# Shaping a nanobody against an EthD family reductase

The target is an EthD family reductase from Bacillus sp. EB106-08-02-XG196.

Target sequence: MAKMVIMYEEPTDKEKFDQHYFDVHVPLGRKIPNIIKDSVHRVVDSQNTNLNFYLMTILEFENMEKLQEAFANPKQNK

Starting nanobody, numbered sequentially along the chain: QVQLVESGGGLVQAGGSLRLSCAASGRTSSINVMGWFRQAPGKEREFVAAIILGAGLTYYADSVKGRFTISRDNAKNTVYLQMNSLKPEDTAVYYCAAQIFLGSVTDEENYDYWGQGTQVTVSS

The predicted pose of the binder on its target:
Amino acid sequence: MAKMVIMYEEPTDKEKFDQHYFDVHVPLGRKIPNIIKDSVHRVVDSQNTNLNFYLMTILEFENMEKLQEAFANPKQNK
Amino acid sequence: QVQLVESGGGLVQAGGSLRLSCAASGRTSSINVMGWFRQAPGKEREFVAAIILGAGLTYYADSVKGRFTISRDNAKNTVYLQMNSLKPEDTAVYYCAAQIFLGSVTDEENYDYWGQGTQVTVSS
Repeated sequence: MAKMVIMYEEPTDKEKFDQHYFDVHVPLGRKIPNIIKDSVHRVVDSQNTNLNFYLMTILEFENMEKLQEAFANPKQNK
Repeated sequence: QVQLVESGGGLVQAGGSLRLSCAASGRTSSINVMGWFRQAPGKEREFVAAIILGAGLTYYADSVKGRFTISRDNAKNTVYLQMNSLKPEDTAVYYCAAQIFLGSVTDEENYDYWGQGTQVTVSS
């Protein structure tokens, strides 16, 4: 089991970010192969850092090879 | 919110090396992927290399594997493409691009910001 964690920093316009993330990015992300599970988490607070995180996405894959293959894939099913 | 500026292009002999830089400015901490694409005259723009910044995972087109290396500085503001063993076929305008929202690194549609391009010319 392998997981990719993606952190998104607090945007200048939260409503515009959310609209784009869920209306544009999520549909495009569904074209990424090999994803077993995905979850999206609102970051409540960021402590002990100068970075203000806003949203965290976790993508689960069967293994590291399937994870790496998923993001490099000009040869996956077009 | 993000601007990308490429530099380091030029004319080089076959077998030579160049290092391209892509300087990002603006909200650079929002960037999840930095990538390089190239377009030769009369051809479609093609993927060259990318790095997923959080994980440090790197990706290369088959045509450049073993010759090109993508890297970044620790500040996450600049990404480099080291191009070794250059061939005339590598002649193209090279574009830096960035994804805010992580997707496939090879698909142009996933890149939200693009640089102006820098010319690389490899003479025989």

All structures and binding effects here were predicted by computer, not measured in a laboratory.

## CDR3 and its neighboring loops

The first mutant combined I52L in the nanobody's CDR2 with L102F in CDR3. Both original residues touched the target's M4 and F71, and L102 also reached I6 and hydrogen-bonded through its backbone to H25. The predicted effect was negative, so the starting design remained the running best. No reliable binding pose emerged; one or both replacements may have fitted this greasy patch poorly.

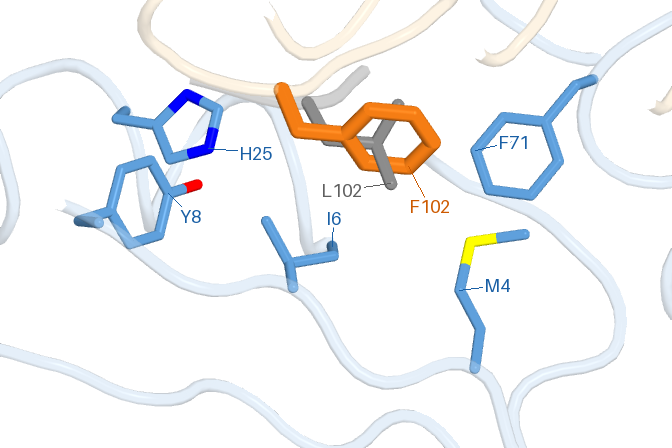
L102F near target M4, I6, Y8, H25 and F71, with the old side chain gray, the new one orange and target residues blue. Only one of the repeated predictions is pictured each time, with dashes for its possible hydrogen bonds; only those that persist from model to model count as bonds in the text.

R27S and F101I came next. In CDR1, R27 hydrogen-bonded to the target's E10 backbone, while F101 nestled among target Y8, F17, H20, Y21 and H25. Predicted binding hardly changed, and neither mutation was kept. Serine lost the E10 bond, but isoleucine retained most of the aromatic cluster, trading H25 for V24. Apparently a non-aromatic hydrophobe could serve here.

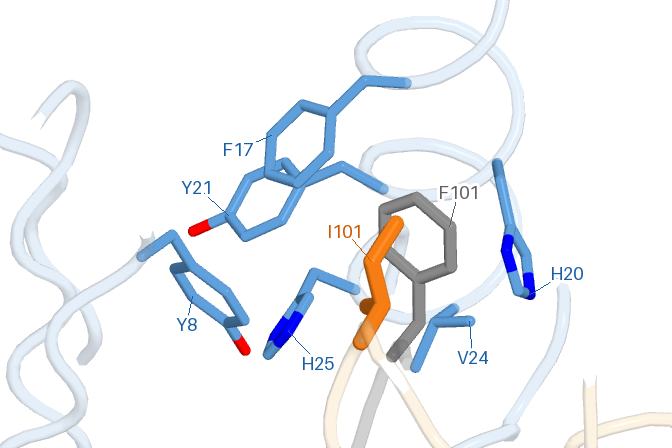
F101I with target Y8, F17, H20, Y21, V24 and H25.

F101W and L102K altered the adjacent residues facing that cluster and the target's M4, I6 and F71. The pair was predicted to weaken binding and was dropped. The model found no convincing pose. Tryptophan may have been too large, or lysine's charge too costly to bury.

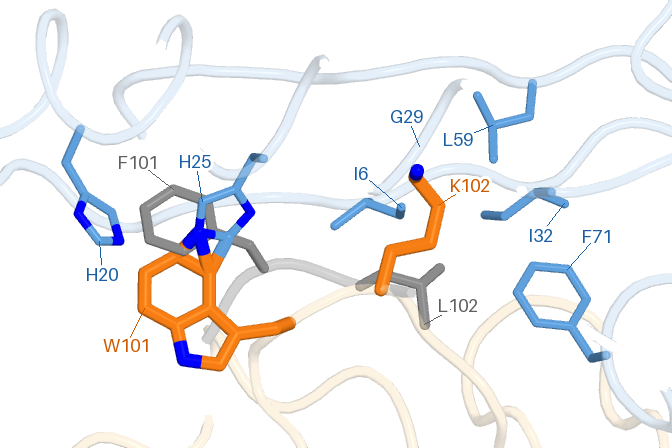
F101W and L102K with target I6, H20, H25, G29, I32, L59 and F71.

L57D replaced a CDR2 leucine resting against Q68 on a target helix. Its predicted effect was negative, and leucine stayed. The pose became uncertain, plausibly because a short, charged aspartate could not replace the nonpolar contact.

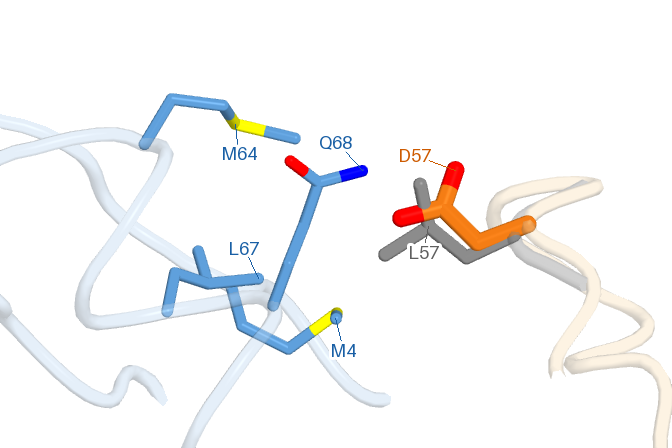
L57D, overlaid on the earlier design's pose, with target M4, M64, L67 and Q68.

## The target's strand and the stretch after F71

N32Q lengthened a CDR1 residue that only grazed the target strand at I6, M7 and Y8. It was predicted to strengthen binding, and the mutant became the running best. Glutamine hydrogen-bonded to the M7 backbone and lay against Y8. One extra methylene probably brought the amide within reach of the strand.

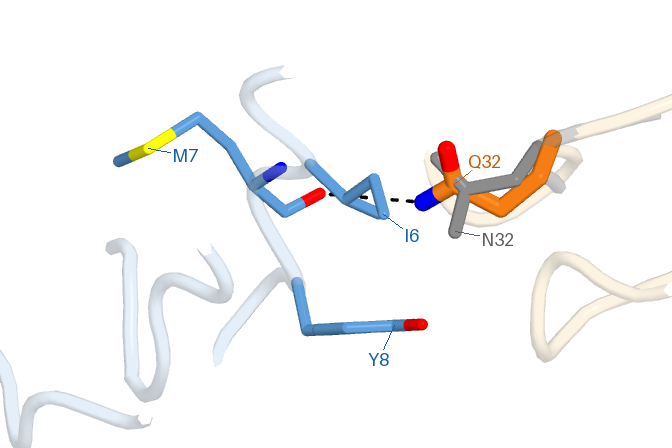
N32Q beside target I6, M7 and Y8.

D107E extended a CDR3 residue with no lasting target contact. The predicted effect was neutral, so it was not adopted. Glutamate reached target P74, and the nanobody's S104 bonded to the F71 backbone, but these additions seemed to count for little.

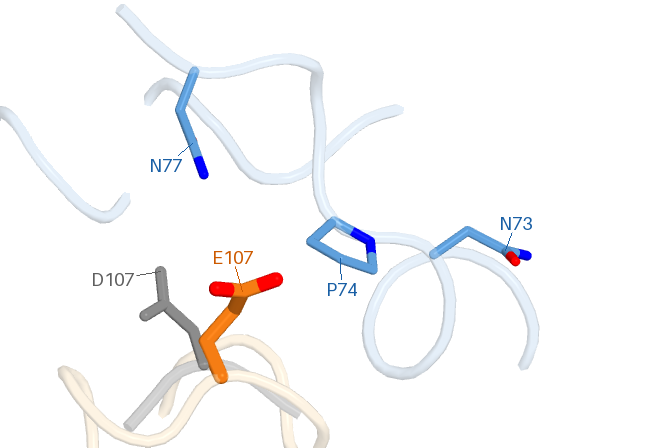
D107E near target N73, P74 and N77.

A55F and L102W enlarged two residues that touched target M4: a CDR2 alanine and the leucine that also met I6 and F71. The predicted effect was strongly negative, and both were discarded. No dependable pose remained, perhaps because two bulky rings crowded the same surface.

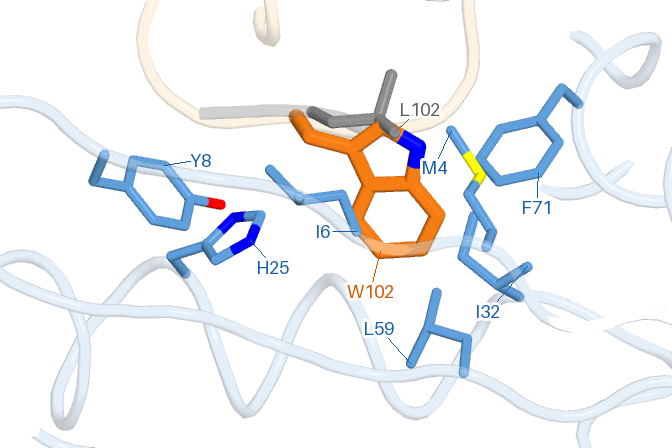
L102W with target M4, I6, Y8, H25, I32, L59 and F71.

Another mutant paired Y59W with L102M. The nanobody's Y59 lay across target Q68, F71 and A72 and bonded to the Q68 backbone; L102 sat against M4, I6 and F71. Predicted binding held steady, as did the running best. Both replacements preserved those contacts, and M102 added a backbone hydrogen bond to Y8. Flexible, nonpolar methionine seemed a workable substitute for leucine.

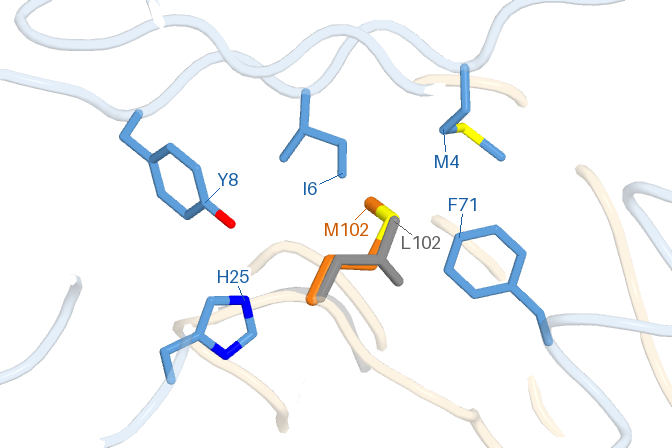
L102M with target M4, I6, Y8, H25 and F71.

S29F and Q32L replaced the CDR1 residues that hydrogen-bonded to target E9 and the M7 backbone. Together they were predicted to weaken binding and were set aside. Phenylalanine touched target E9, L51 and F53, and leucine touched I6 and Y8, but both hydrogen bonds vanished. Nonpolar contact apparently did not compensate.

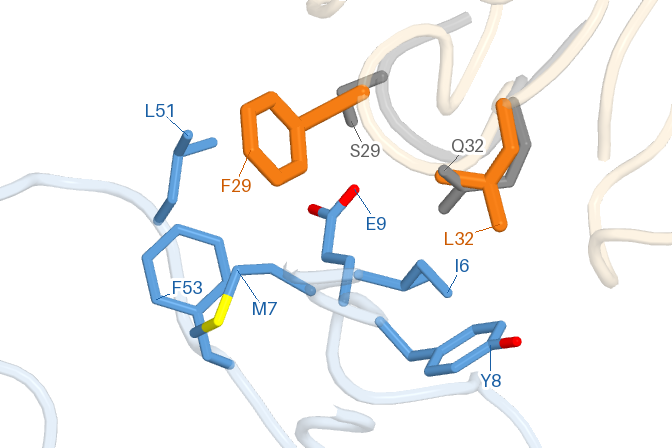
Q32L and S29F with target I6, M7, Y8, E9, L51 and F53.

S104I and T106N changed two CDR3 residues that bonded to the target's N73 backbone, with T106 also touching A72. The predicted effect was positive, and both entered the running best. Isoleucine gave up its predecessor's bond but settled against target K31, I32 and A72. Asparagine kept the N73 bond and added one to N77. Either the wider hydrophobic contact or the new bond could explain the gain.

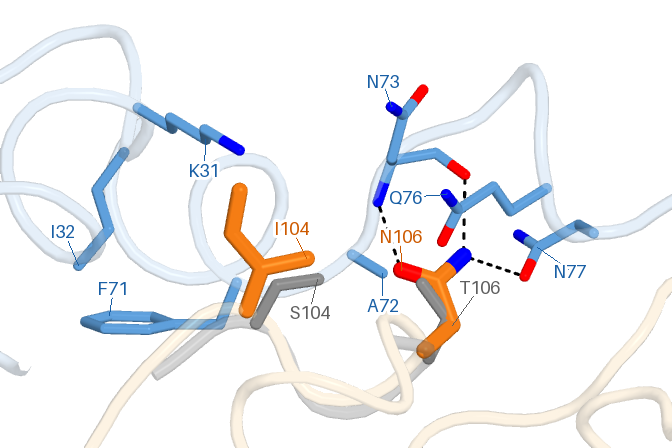
T106N and S104I with target K31, I32, F71, A72, N73, Q76 and N77.

S29G and D107N altered the serine bonded to target E9 and an aspartate that now brushed Q76. Predicted binding was about the same, and the pair was left out. Glycine lost the bond, while asparagine stayed marginal. The E9 bond therefore looked dispensable, hinting that the earlier CDR1 loss owed more to Q32L or to phenylalanine's bulk.

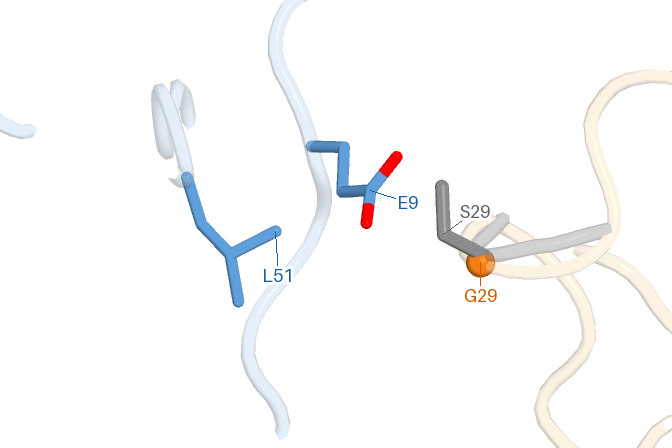
S29G near target E9 and L51.

## CDR3 along the H25 helix

G103L and D112G changed two CDR3 residues with only glancing contacts, the first to target I32 and F71, the second to H20. This mutant was predicted to strengthen binding and became the running best. Leucine lay against H25 and L28 on the target helix, G112 made no lasting contact, and the nanobody's E109 lost its L28 contact and a salt bridge to K31. Covering the helix plausibly helped, though removing the aspartate may have contributed.

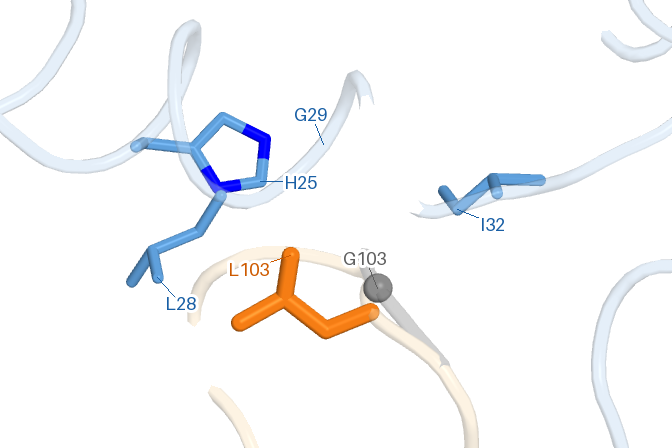
G103L with target H25, L28, G29 and I32.

I104A and N106S shortened the isoleucine touching target I32, F71 and A72 and the asparagine bonded to N73 and N77. The predicted effect was negative, so the longer residues stayed. Alanine touched only P74, and serine kept just the N73 backbone bond. Both were probably too short to maintain the earlier fit.

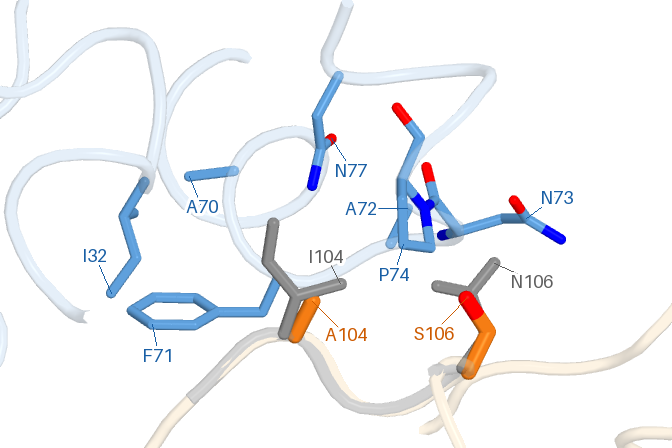
N106S and I104A with target I32, A70, F71, A72, N73, P74 and N77.

F101M and L102W revisited the phenylalanine in the target's aromatic cluster and the leucine against I6 and F71. They were predicted to weaken binding sharply and were not retained. Methionine gained backbone bonds to Y8 and H25 but lost H20 and Y21. Tryptophan moved to H25, L28 and G29, and the nanobody's L103 lost H25, suggesting that the large ring disturbed the loop's fit.

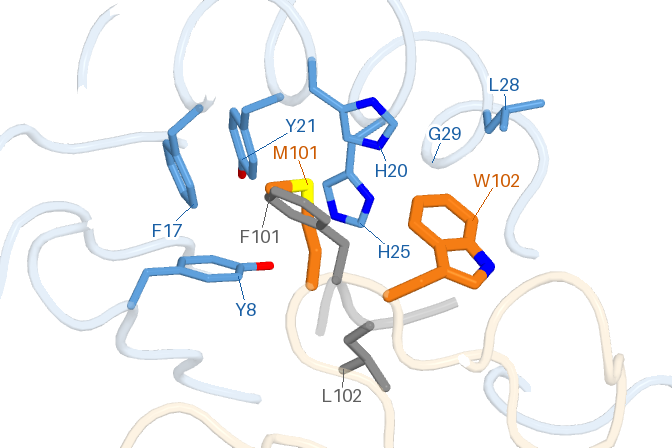
F101M and L102W with target Y8, F17, H20, Y21, H25, L28 and G29.

F101Y added a hydroxyl within the cluster, while L103A trimmed the leucine on target H25 and L28. Their predicted effect was negative, leaving the running best unchanged. Tyrosine kept all of phenylalanine's partners, whereas alanine lost the helix contacts and only skimmed I32 and F71. That loss was the likelier cause, although burying a hydroxyl can also be costly.

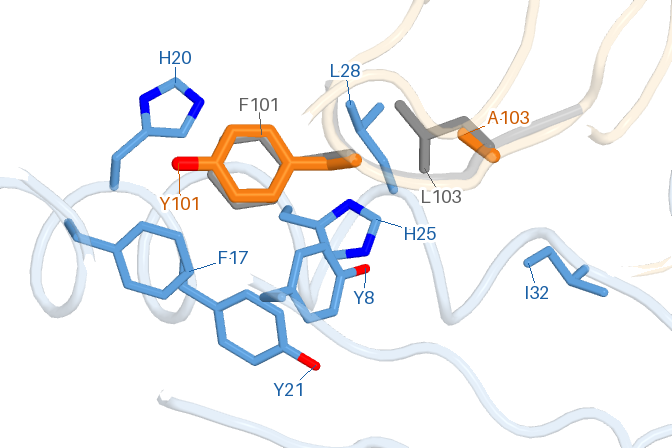
F101Y and L103A with target Y8, F17, H20, Y21, H25, L28 and I32.

L102Y and L103H replaced the leucines facing target I6 and F71, and H25 and L28, respectively. The predicted effect was heavily negative, and both leucines stayed. Tyrosine reached additional target residues, Y8, H25, I32 and L59, and histidine bonded to the L28 backbone, while the nanobody's A55 lost M4 and I104 lost I32. The contacts alone did not explain so large a drop; crowding or buried polar groups may have been involved.

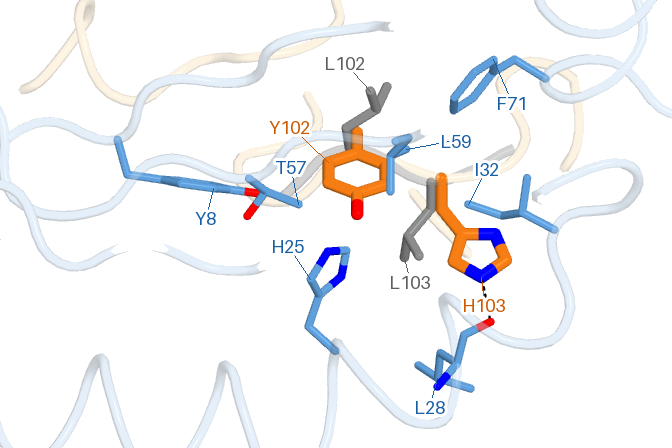
L102Y and L103H with target Y8, H25, L28, I32, T57, L59 and F71.

## The flanks of the CDR3 contact

I100L was combined with D107E. I100 just brushed target Y8, and D107 had no stable partner. The combination was predicted to strengthen binding and became the running best. Leucine remained peripheral, while glutamate hydrogen-bonded to target N73. Since D107E alone had been neutral earlier, the gain might have come from the remodeled loop positioning glutamate better, or from a subtle effect of I100L.

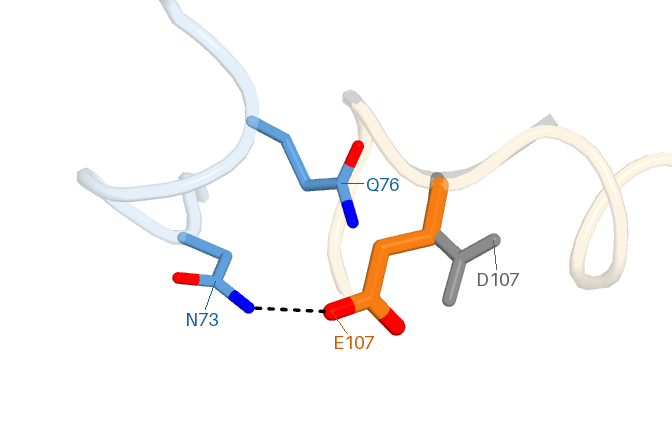
D107E near target N73 and Q76.

R27V and N106D replaced the arginine bonded to the target's E10 backbone and the asparagine bonded to N73 and N77. The pair was predicted to weaken binding greatly and was discarded. Valine lost E10. Aspartate bonded to N73 but lost N77 and Q76, and the nanobody's framework residue D62 also let go of N77. Losing the E10 bond had been tolerated earlier, which cast suspicion on aspartate, whose charged side chain cannot donate a hydrogen bond.

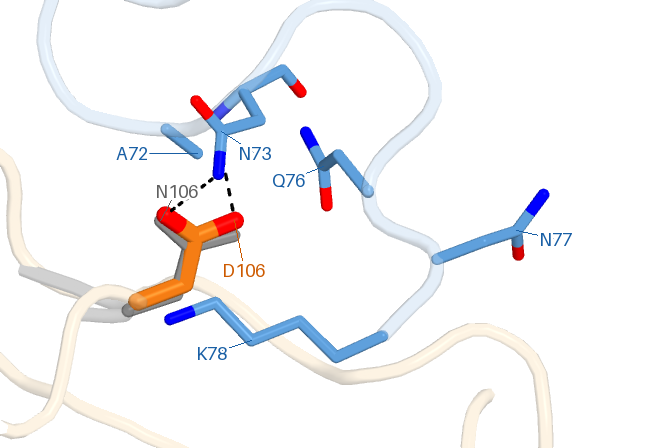
N106D with target A72, N73, Q76, N77 and K78.

## The whole interface

The best design overall carried N32Q, I100L, G103L, S104I, T106N, D107E and D112G. It was predicted to bind far more strongly than the starting nanobody, with a confidently modeled interface.

Final sequence: QVQLVESGGGLVQAGGSLRLSCAASGRTSSIQVMGWFRQAPGKEREFVAAIILGAGLTYYADSVKGRFTISRDNAKNTVYLQMNSLKPEDTAVYYCAAQLFLLIVNEEENYGYWGQGTQVTVSS

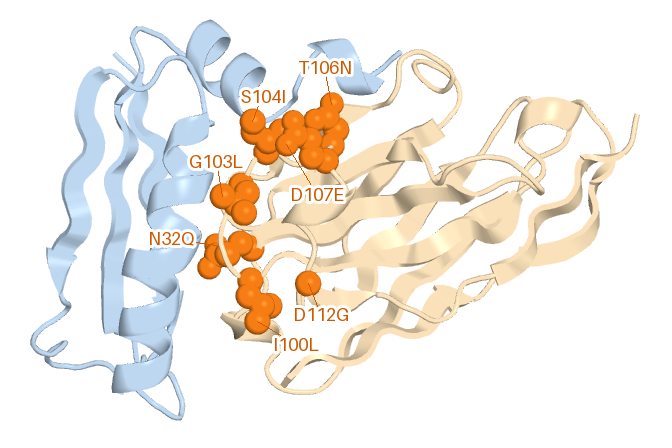
The final complex, with the target pale blue, the nanobody pale orange and side chains that differ from the start as orange spheres.

The predictions favored a hydrophobic CDR3 center: F101 in the target's aromatic cluster, L102 against I6 and F71, L103 on H25 and L28, and I104 by I32 and A72. Isoleucine at 101 and methionine at 102 appeared tolerable. In CDR2, they favored keeping leucine at 57 and an aromatic residue at 59 against the target's Q68 helix.

Around that center, they favored polar side chains long enough to reach a partner: Q32 for the target's M7 backbone, N106 for N73 and N77, and possibly E107 for N73. The bonds made by the nanobody's R27 and S29 seemed less important.

The changes to avoid, according to these predictions, were aromatic rings or lysine at 102, aspartate at 57 or 106, and shorter side chains at 103, 104 and 106. Most came paired with another mutation, so their individual costs remained uncertain.